Client: A tryptophan on the target's first helix is ringed by binder side chains. The target is a nitroreductase family deazaflavin-dependent oxidoreductase from Actinoplanes, and the binder is a 94-residue minibinder.

Target sequence: MGRAKRIWFRLLKHTINRPAIATVHRGWGPLSVVQHVGRRTGTRYETPLLLVRRGPDFIAELTYGPDVAWLRNAEAAGGCTVLHRGAAYRIVGIDDFPAGAGVRAFGVPAGLVLRLTRRRHFRILRGVRGHAPWADPGAGPAGKRWP

Starting binder: GILIPIIFVLVVHRAFKAFQAEGGDDDDPGAAELFKKLFRKEADKLKPEFRNDPDFQEQMKILFKALDNGFTPEAVAQLFHAALIQFLEEVAKQ

Predicted starting complex, target first:
Amino acid sequence: MGRAKRIWFRLLKHTINRPAIATVHRGWGPLSVVQHVGRRTGTRYETPLLLVRRGPDFIAELTYGPDVAWLRNAEAAGGCTVLHRGAAYRIVGIDDFPAGAGVRAFGVPAGLVLRLTRRRHFRILRGVRGHAPWADPGAGPAGKRWP
Amino acid sequence: GILIPIIFVLVVHRAFKAFQAEGGDDDDPGAAELFKKLFRKEADKLKPEFRNDPDFQEQMKILFKALDNGFTPEAVAQLFHAALIQFLEEVAKQ
């Protein structure tokens, strides 16, 4: 009982209090980051996601549906950048991905969350190895750091 | 227990879906405050024993602090989702 609580708050400390995005930039951990720009403001955003890499491509499960900002911004800009384990991939296309193959790609450990949400919306992000458009997690528009 | 983290992340999920339904956009200047309002509304639907649980309240403080520090509603929603997945995987190894 106490062990589960310690695990949870340890994960929150490292995930929510900004270390998670920094760890993606350092090349550590299972999270990816999508770097995208606001379609109205040009503001630079970094959205953390769990992605499954397939070569230069990435499979994303749309936990909150297709109306999420990172996807709309990427579609409006004709691309975005994925940071994954210290490497940057320029995303040049986003296509629908079959739900059965998507569930299998995320594997058995993630199956509980997929079952709880009953979400079946997947995309494949077509990537080319490249450099991140901004090298520092805090480097937003006009050089400001994000939180 | 595992119940409180699951309940909390379900409230995050419902709050973010409500945020989307009201036309919320991370790019809007009031996005964080709208999300906080919707989160409180969804949390108020819980039984008092869950809503008032000390661990639930601590998680809410962490969420609201992240929003105050400039995390967008979408970013925090994704981070709590990712944290729950990792938590369940780690607990399952036990």

How do they fit together?

Consultant: All structures and binding effects here are computed, and none of these binders has been made or tested. That tryptophan is the target's W8, surrounded by binder helices 1, 4 and 5. Helix 5 also runs past the target's I16, P48 and L50, helices 1 and 5 meet its Y64, and an acidic binder loop reaches its R39 and R40.

Client: What does the binder mutation F71->L do, in the loop before helix 5?

Consultant: Predicted binding is improved, and this variant becomes the current lead. Phenylalanine lies against the target's R18 and P147, whereas leucine touches N17 and R18. Binder Q59 and I62 also gain contact with target L12, and binder A66 with target I16. The smaller side chain may let helix 4 settle closer to that hydrophobic patch.

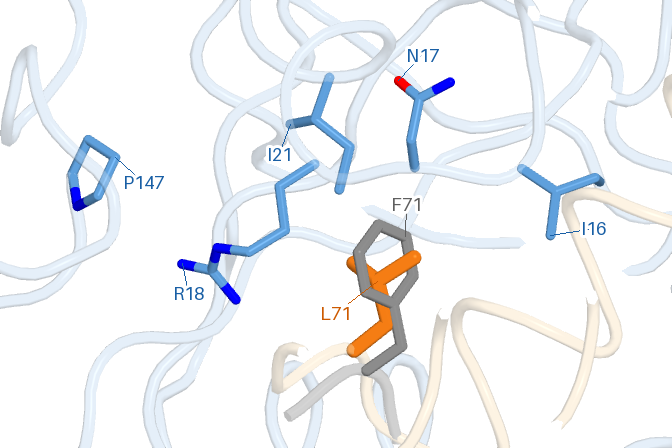
F71->L near target N17, R18 and P147, with the old side chain gray, the new one orange and target residues blue. Each close-up shows one of several predicted models, with close polar atoms joined by dashes; some don't hold up in repeat predictions, and the text doesn't count them.

Client: And H81->D, in helix 5?

Consultant: Predicted binding is essentially unchanged, so the current lead stays. Both residues hydrogen-bond to the target's T63. Aspartate adds a salt bridge with target R119 but also approaches the negatively charged E61, and the attraction and repulsion may cancel.

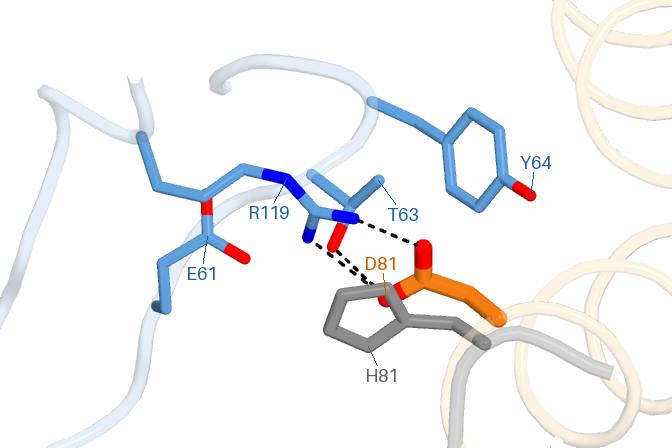
H81->D with target E61, T63, Y64 and R119.

Client: What about I4->L, in helix 1?

Consultant: This improves predicted binding and joins L71 in the current lead. Neither side chain keeps steady contact with the target, so the interface does not explain the gain. Leucine generally suits a helix better than the beta-branched isoleucine does, which might help the binder's own fold.

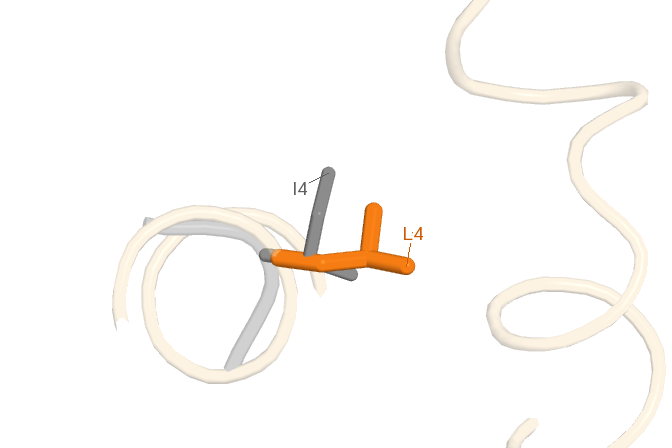
I4->L, with no target residue close enough to be drawn.

Client: How does Q86->E fare, in helix 5?

Consultant: Predicted binding is reduced, and glutamine stays. Both side chains rest against the target's L11 and are nearly the same shape. The likely difference is charge: with target P30 and L31 also nearby, a carboxylate would shed water in largely nonpolar surroundings.

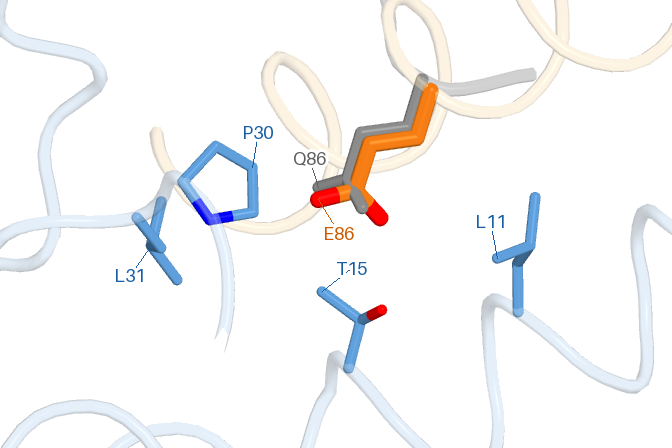
Q86->E with target L11, T15, P30 and L31.

Client: What happens with V91->L, near the binder's C-terminus?

Consultant: It leaves predicted binding about the same and is not kept. Valine has no lasting contact with the target, while the longer leucine reaches its A4. Such a small patch at the edge of the site seems to add little.

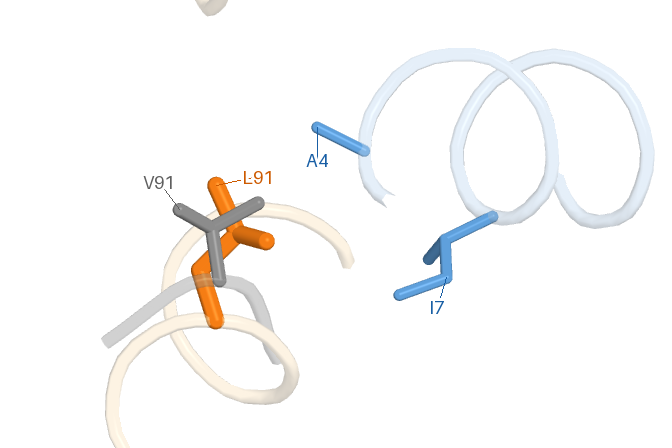
V91->L with target A4 and I7.

Client: And A77->K, early in helix 5?

Consultant: This variant has reduced predicted binding and is set aside. Alanine sits against the target's Y64 and hydrogen-bonds to it through the binder backbone. Lysine still touches Y64 but loses that bond. Binder K17 also loses its bond to the Y64 backbone, although binder H13 gains one to that tyrosine. A long side chain probably disturbs this close fit.

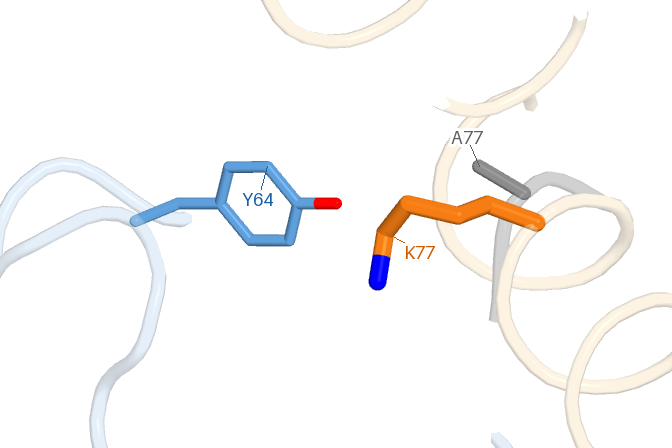
A77->K beside target Y64.

Client: What does E90->Q do, late in helix 5?

Consultant: Predicted binding is effectively unchanged, so the current lead keeps glutamate. Either residue leans on the target's I7. That contact presumably uses the carbon stem they share, leaving the charge at the tip unimportant.

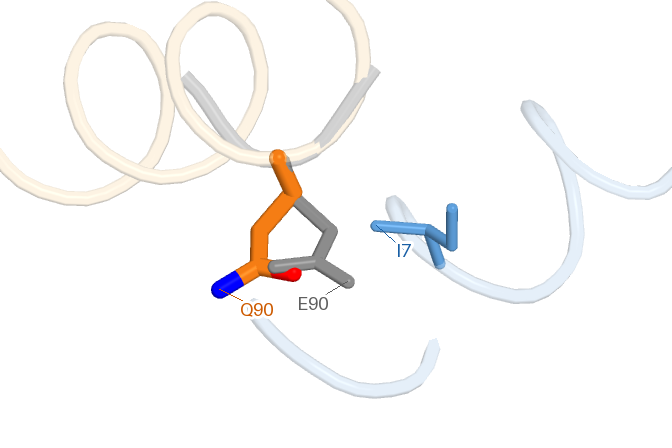
E90->Q beside target I7.

Client: How about L79->N, also in helix 5?

Consultant: Predicted binding is reduced, so leucine remains. It nestles among the target's T15, I16 and P48. Asparagine touches the same residues and even adds a hydrogen bond to the T15 backbone, while binder A75 loses contact with P48. The new bond apparently cannot repay the cost of putting a polar amide in a mostly hydrophobic pocket.

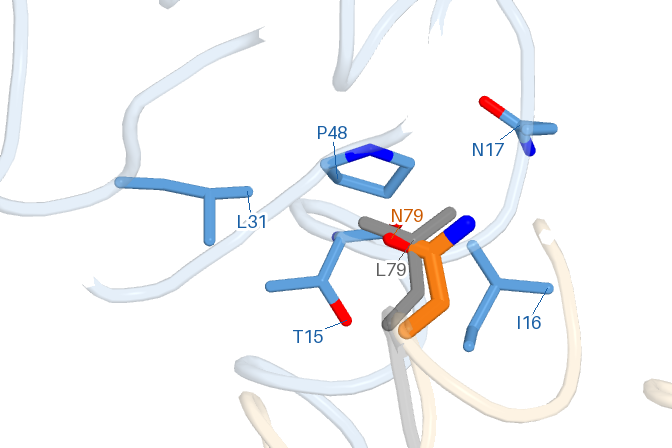
L79->N with target T15, I16, N17 and P48.

Client: What about E58->P, in helix 4?

Consultant: There is no real change in predicted binding, and it is not adopted. Proline keeps glutamate's contact with the target's F9, though binder Q59 stops packing against target W8. Proline often breaks helices, but it may be tolerated here because it lies near the start of one.

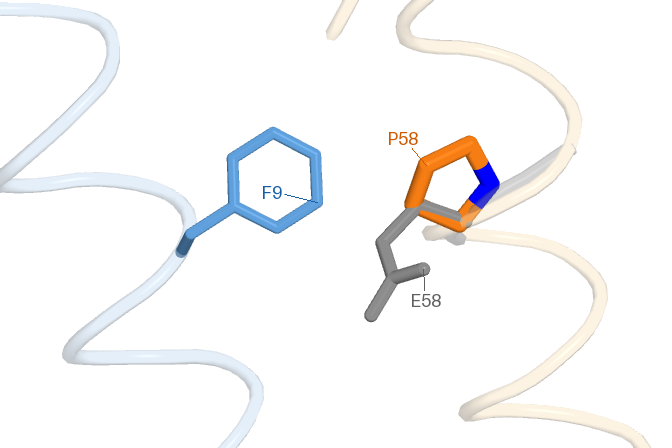
E58->P beside target F9.

Client: And K17->R, in helix 1?

Consultant: Predicted binding stays about level, and so the current lead is unaltered. Lysine donates a hydrogen bond to the backbone of the target's Y64, whereas arginine lies against that residue instead. Either the packing makes up for the bond or the bond contributes little.

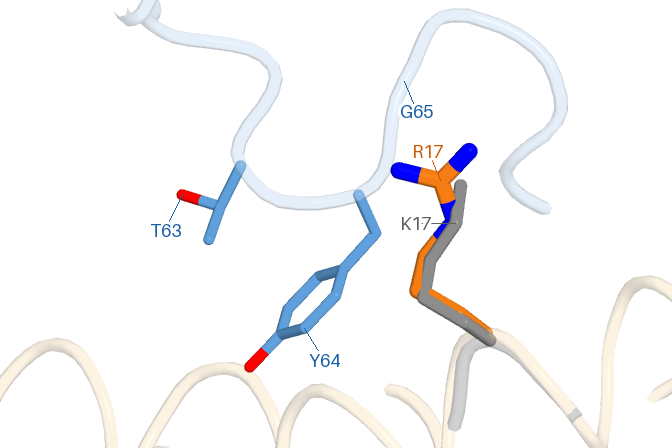
K17->R with target T63, Y64 and G65.

Client: How does I62->F do, in helix 4?

Consultant: It leaves predicted binding practically unchanged, and isoleucine stays. Both side chains touch the target's F9 and L12, but the ring exchanges contact with I16 for contact with K13. There seems to be room for a larger hydrophobic group, without any reward for it.

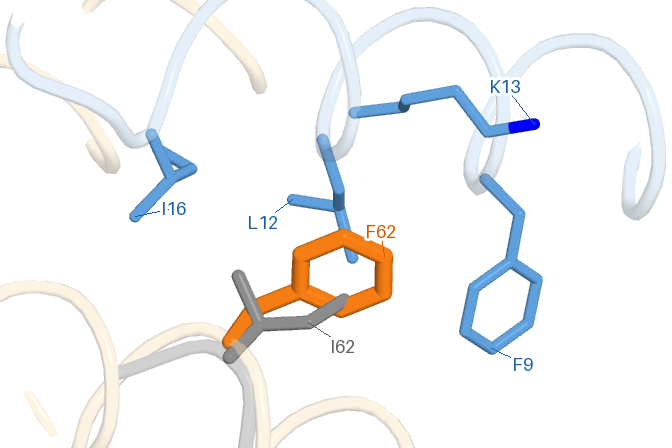
I62->F with target F9, L12, K13 and I16.

Client: What of G70->Q, in the loop before helix 5?

Consultant: Again predicted binding is about the same, and the mutation is not carried forward. Glycine only grazes the target's R18, and glutamine does no more. The added side chain appears to find no useful partner.

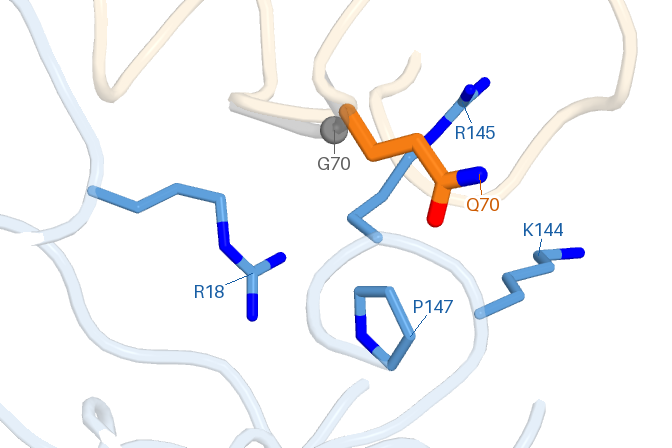
G70->Q with target R18, K144, R145 and P147.

Client: What does F16->D do, in helix 1?

Consultant: It reduces predicted binding and is dropped. The binder's phenylalanine packs against the target's Y64. Aspartate still touches the tyrosine, but a small charged group is a poor substitute for a broad nonpolar ring. Binder E74 also shifts from target V68 toward T47 and W70, suggesting that the neighboring interface rearranges.

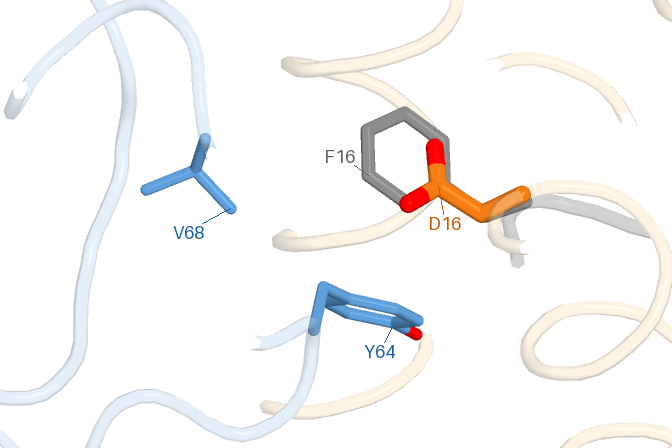
F16->D with target Y64 and V68.

Client: And A75->Y, early in helix 5?

Consultant: Predicted binding is reduced here, so the current lead keeps alanine. Its methyl group touches the target's P48, and tyrosine extends to E46 and P141 as well. Meanwhile binder L71 comes away from target N17 and R18, and binder A66 from target I16. The ring probably makes its new contacts by displacing its neighbors.

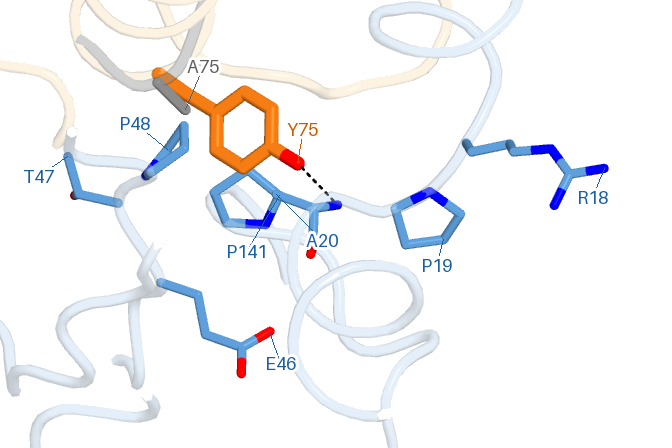
A75->Y with target R18, E46, P48 and P141.

Client: What happens with D27->W, in the acidic loop?

Consultant: The result is reduced predicted binding, and it is not kept. Aspartate hydrogen-bonds to the target's T41 and Y45. Tryptophan gives up those bonds and lies against Y45 and A69, while binder D25 loses its salt bridge to target R39. The bulky ring may push the loop out of place.

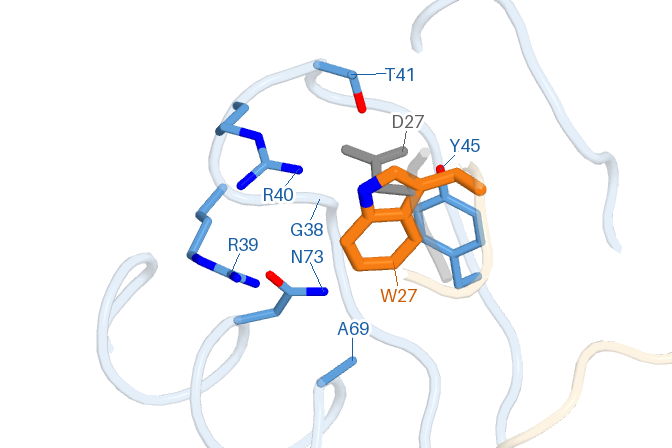
D27->W with target R39, T41, Y45 and A69.

Client: What about its neighbor, D28->V?

Consultant: Predicted binding is largely unchanged, so aspartate remains. Its salt bridge with the target's R40 disappears, and valine only brushes that arginine. Ion pairs exposed to water are often worth little, which may be the case here, though binder H13 also gains a hydrogen bond to the backbone of target T63.

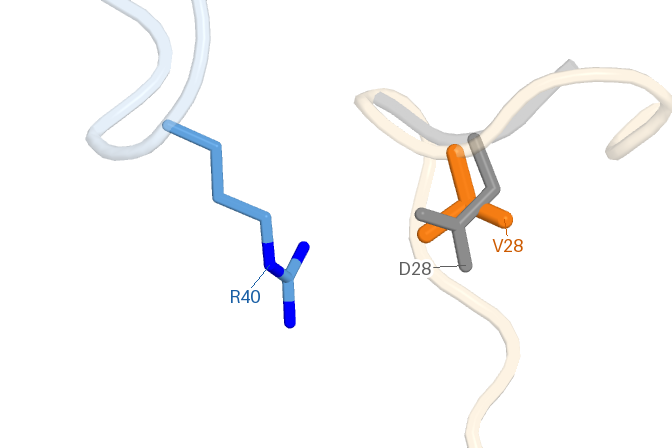
D28->V beside target R40.

Client: And D27->S, in the same loop?

Consultant: This leaves predicted binding about where it is, and the current lead stands. Serine loses the hydrogen bonds to the target's T41 and Y45, making only glancing contact with the tyrosine, and binder D28 loses its salt bridge to target R40. Since these bonds can go at no clear cost, tryptophan's penalty at this position more likely comes from its bulk.

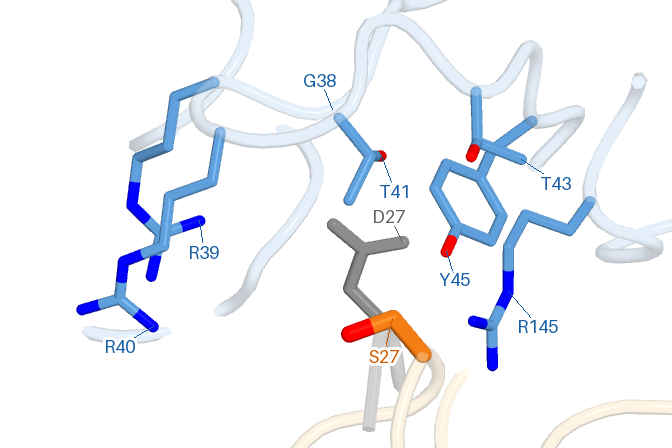
D27->S with target R39, R40, T41 and Y45.

Client: How does E89->K fare, late in helix 5?

Consultant: Predicted binding is reduced, and glutamate stays. Both residues touch the target's P109, so the local contact does not explain the drop, although binder L84 loses its contact with target W8. The target is rich in arginine, and reversing a negative charge could make the overall electrostatics less favorable.

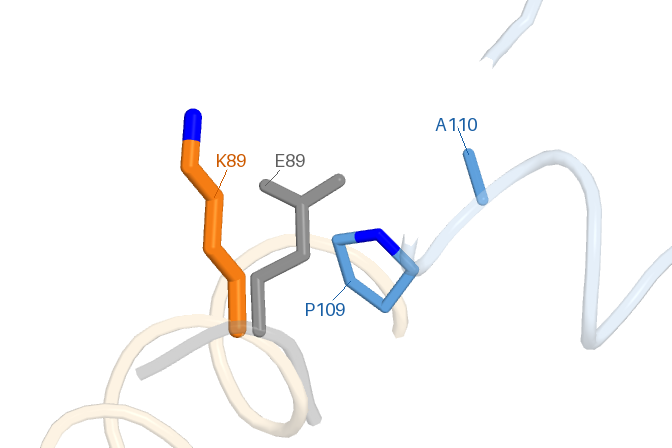
E89->K with target P109 and A110.

Client: Which design comes out best overall?

Consultant: The one carrying F71->L and I4->L, which has improved predicted binding over the start and a confidently modelled interface.

Final binder: GILLPIIFVLVVHRAFKAFQAEGGDDDDPGAAELFKKLFRKEADKLKPEFRNDPDFQEQMKILFKALDNGLTPEAVAQLFHAALIQFLEEVAKQ

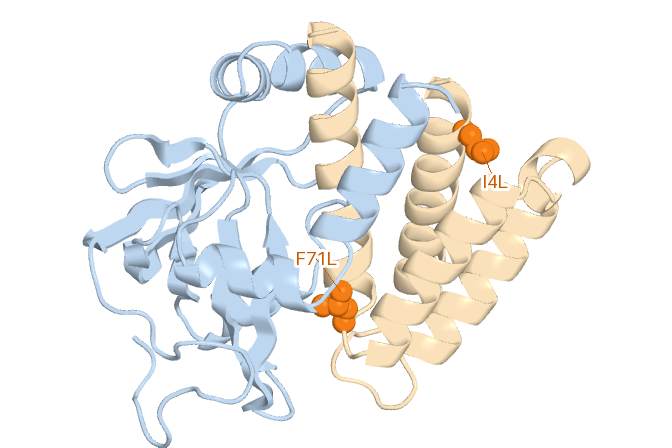
The whole final complex, with the target pale blue, the binder pale orange and the side chains that differ from the start as orange spheres.

Client: So what does this target want from a binder?

Consultant: The predictions favor nonpolar cover for its hydrophobic surfaces. Binder L79 fills the pocket at target T15, I16 and P48, and binder F16 meets target Y64. Binder Q59, A83, L84 and F87 pack around target W8, although those positions are not varied here. Leucine is preferred to phenylalanine at binder position 71, and to isoleucine at position 4, away from the interface.

They also favor small side chains at binder positions 75 and 77, neutral glutamine over glutamate at 86, glutamate over lysine at 89, and a compact residue such as aspartate or serine at 27. Binder positions 17, 28, 58, 62, 70, 81, 90 and 91 each tolerate the substitution tried.

The changes to avoid are polar or charged replacements at the hydrophobic contacts and bulky groups where the fit is close. An extra hydrogen bond, salt bridge or packing contact does not by itself improve predicted binding.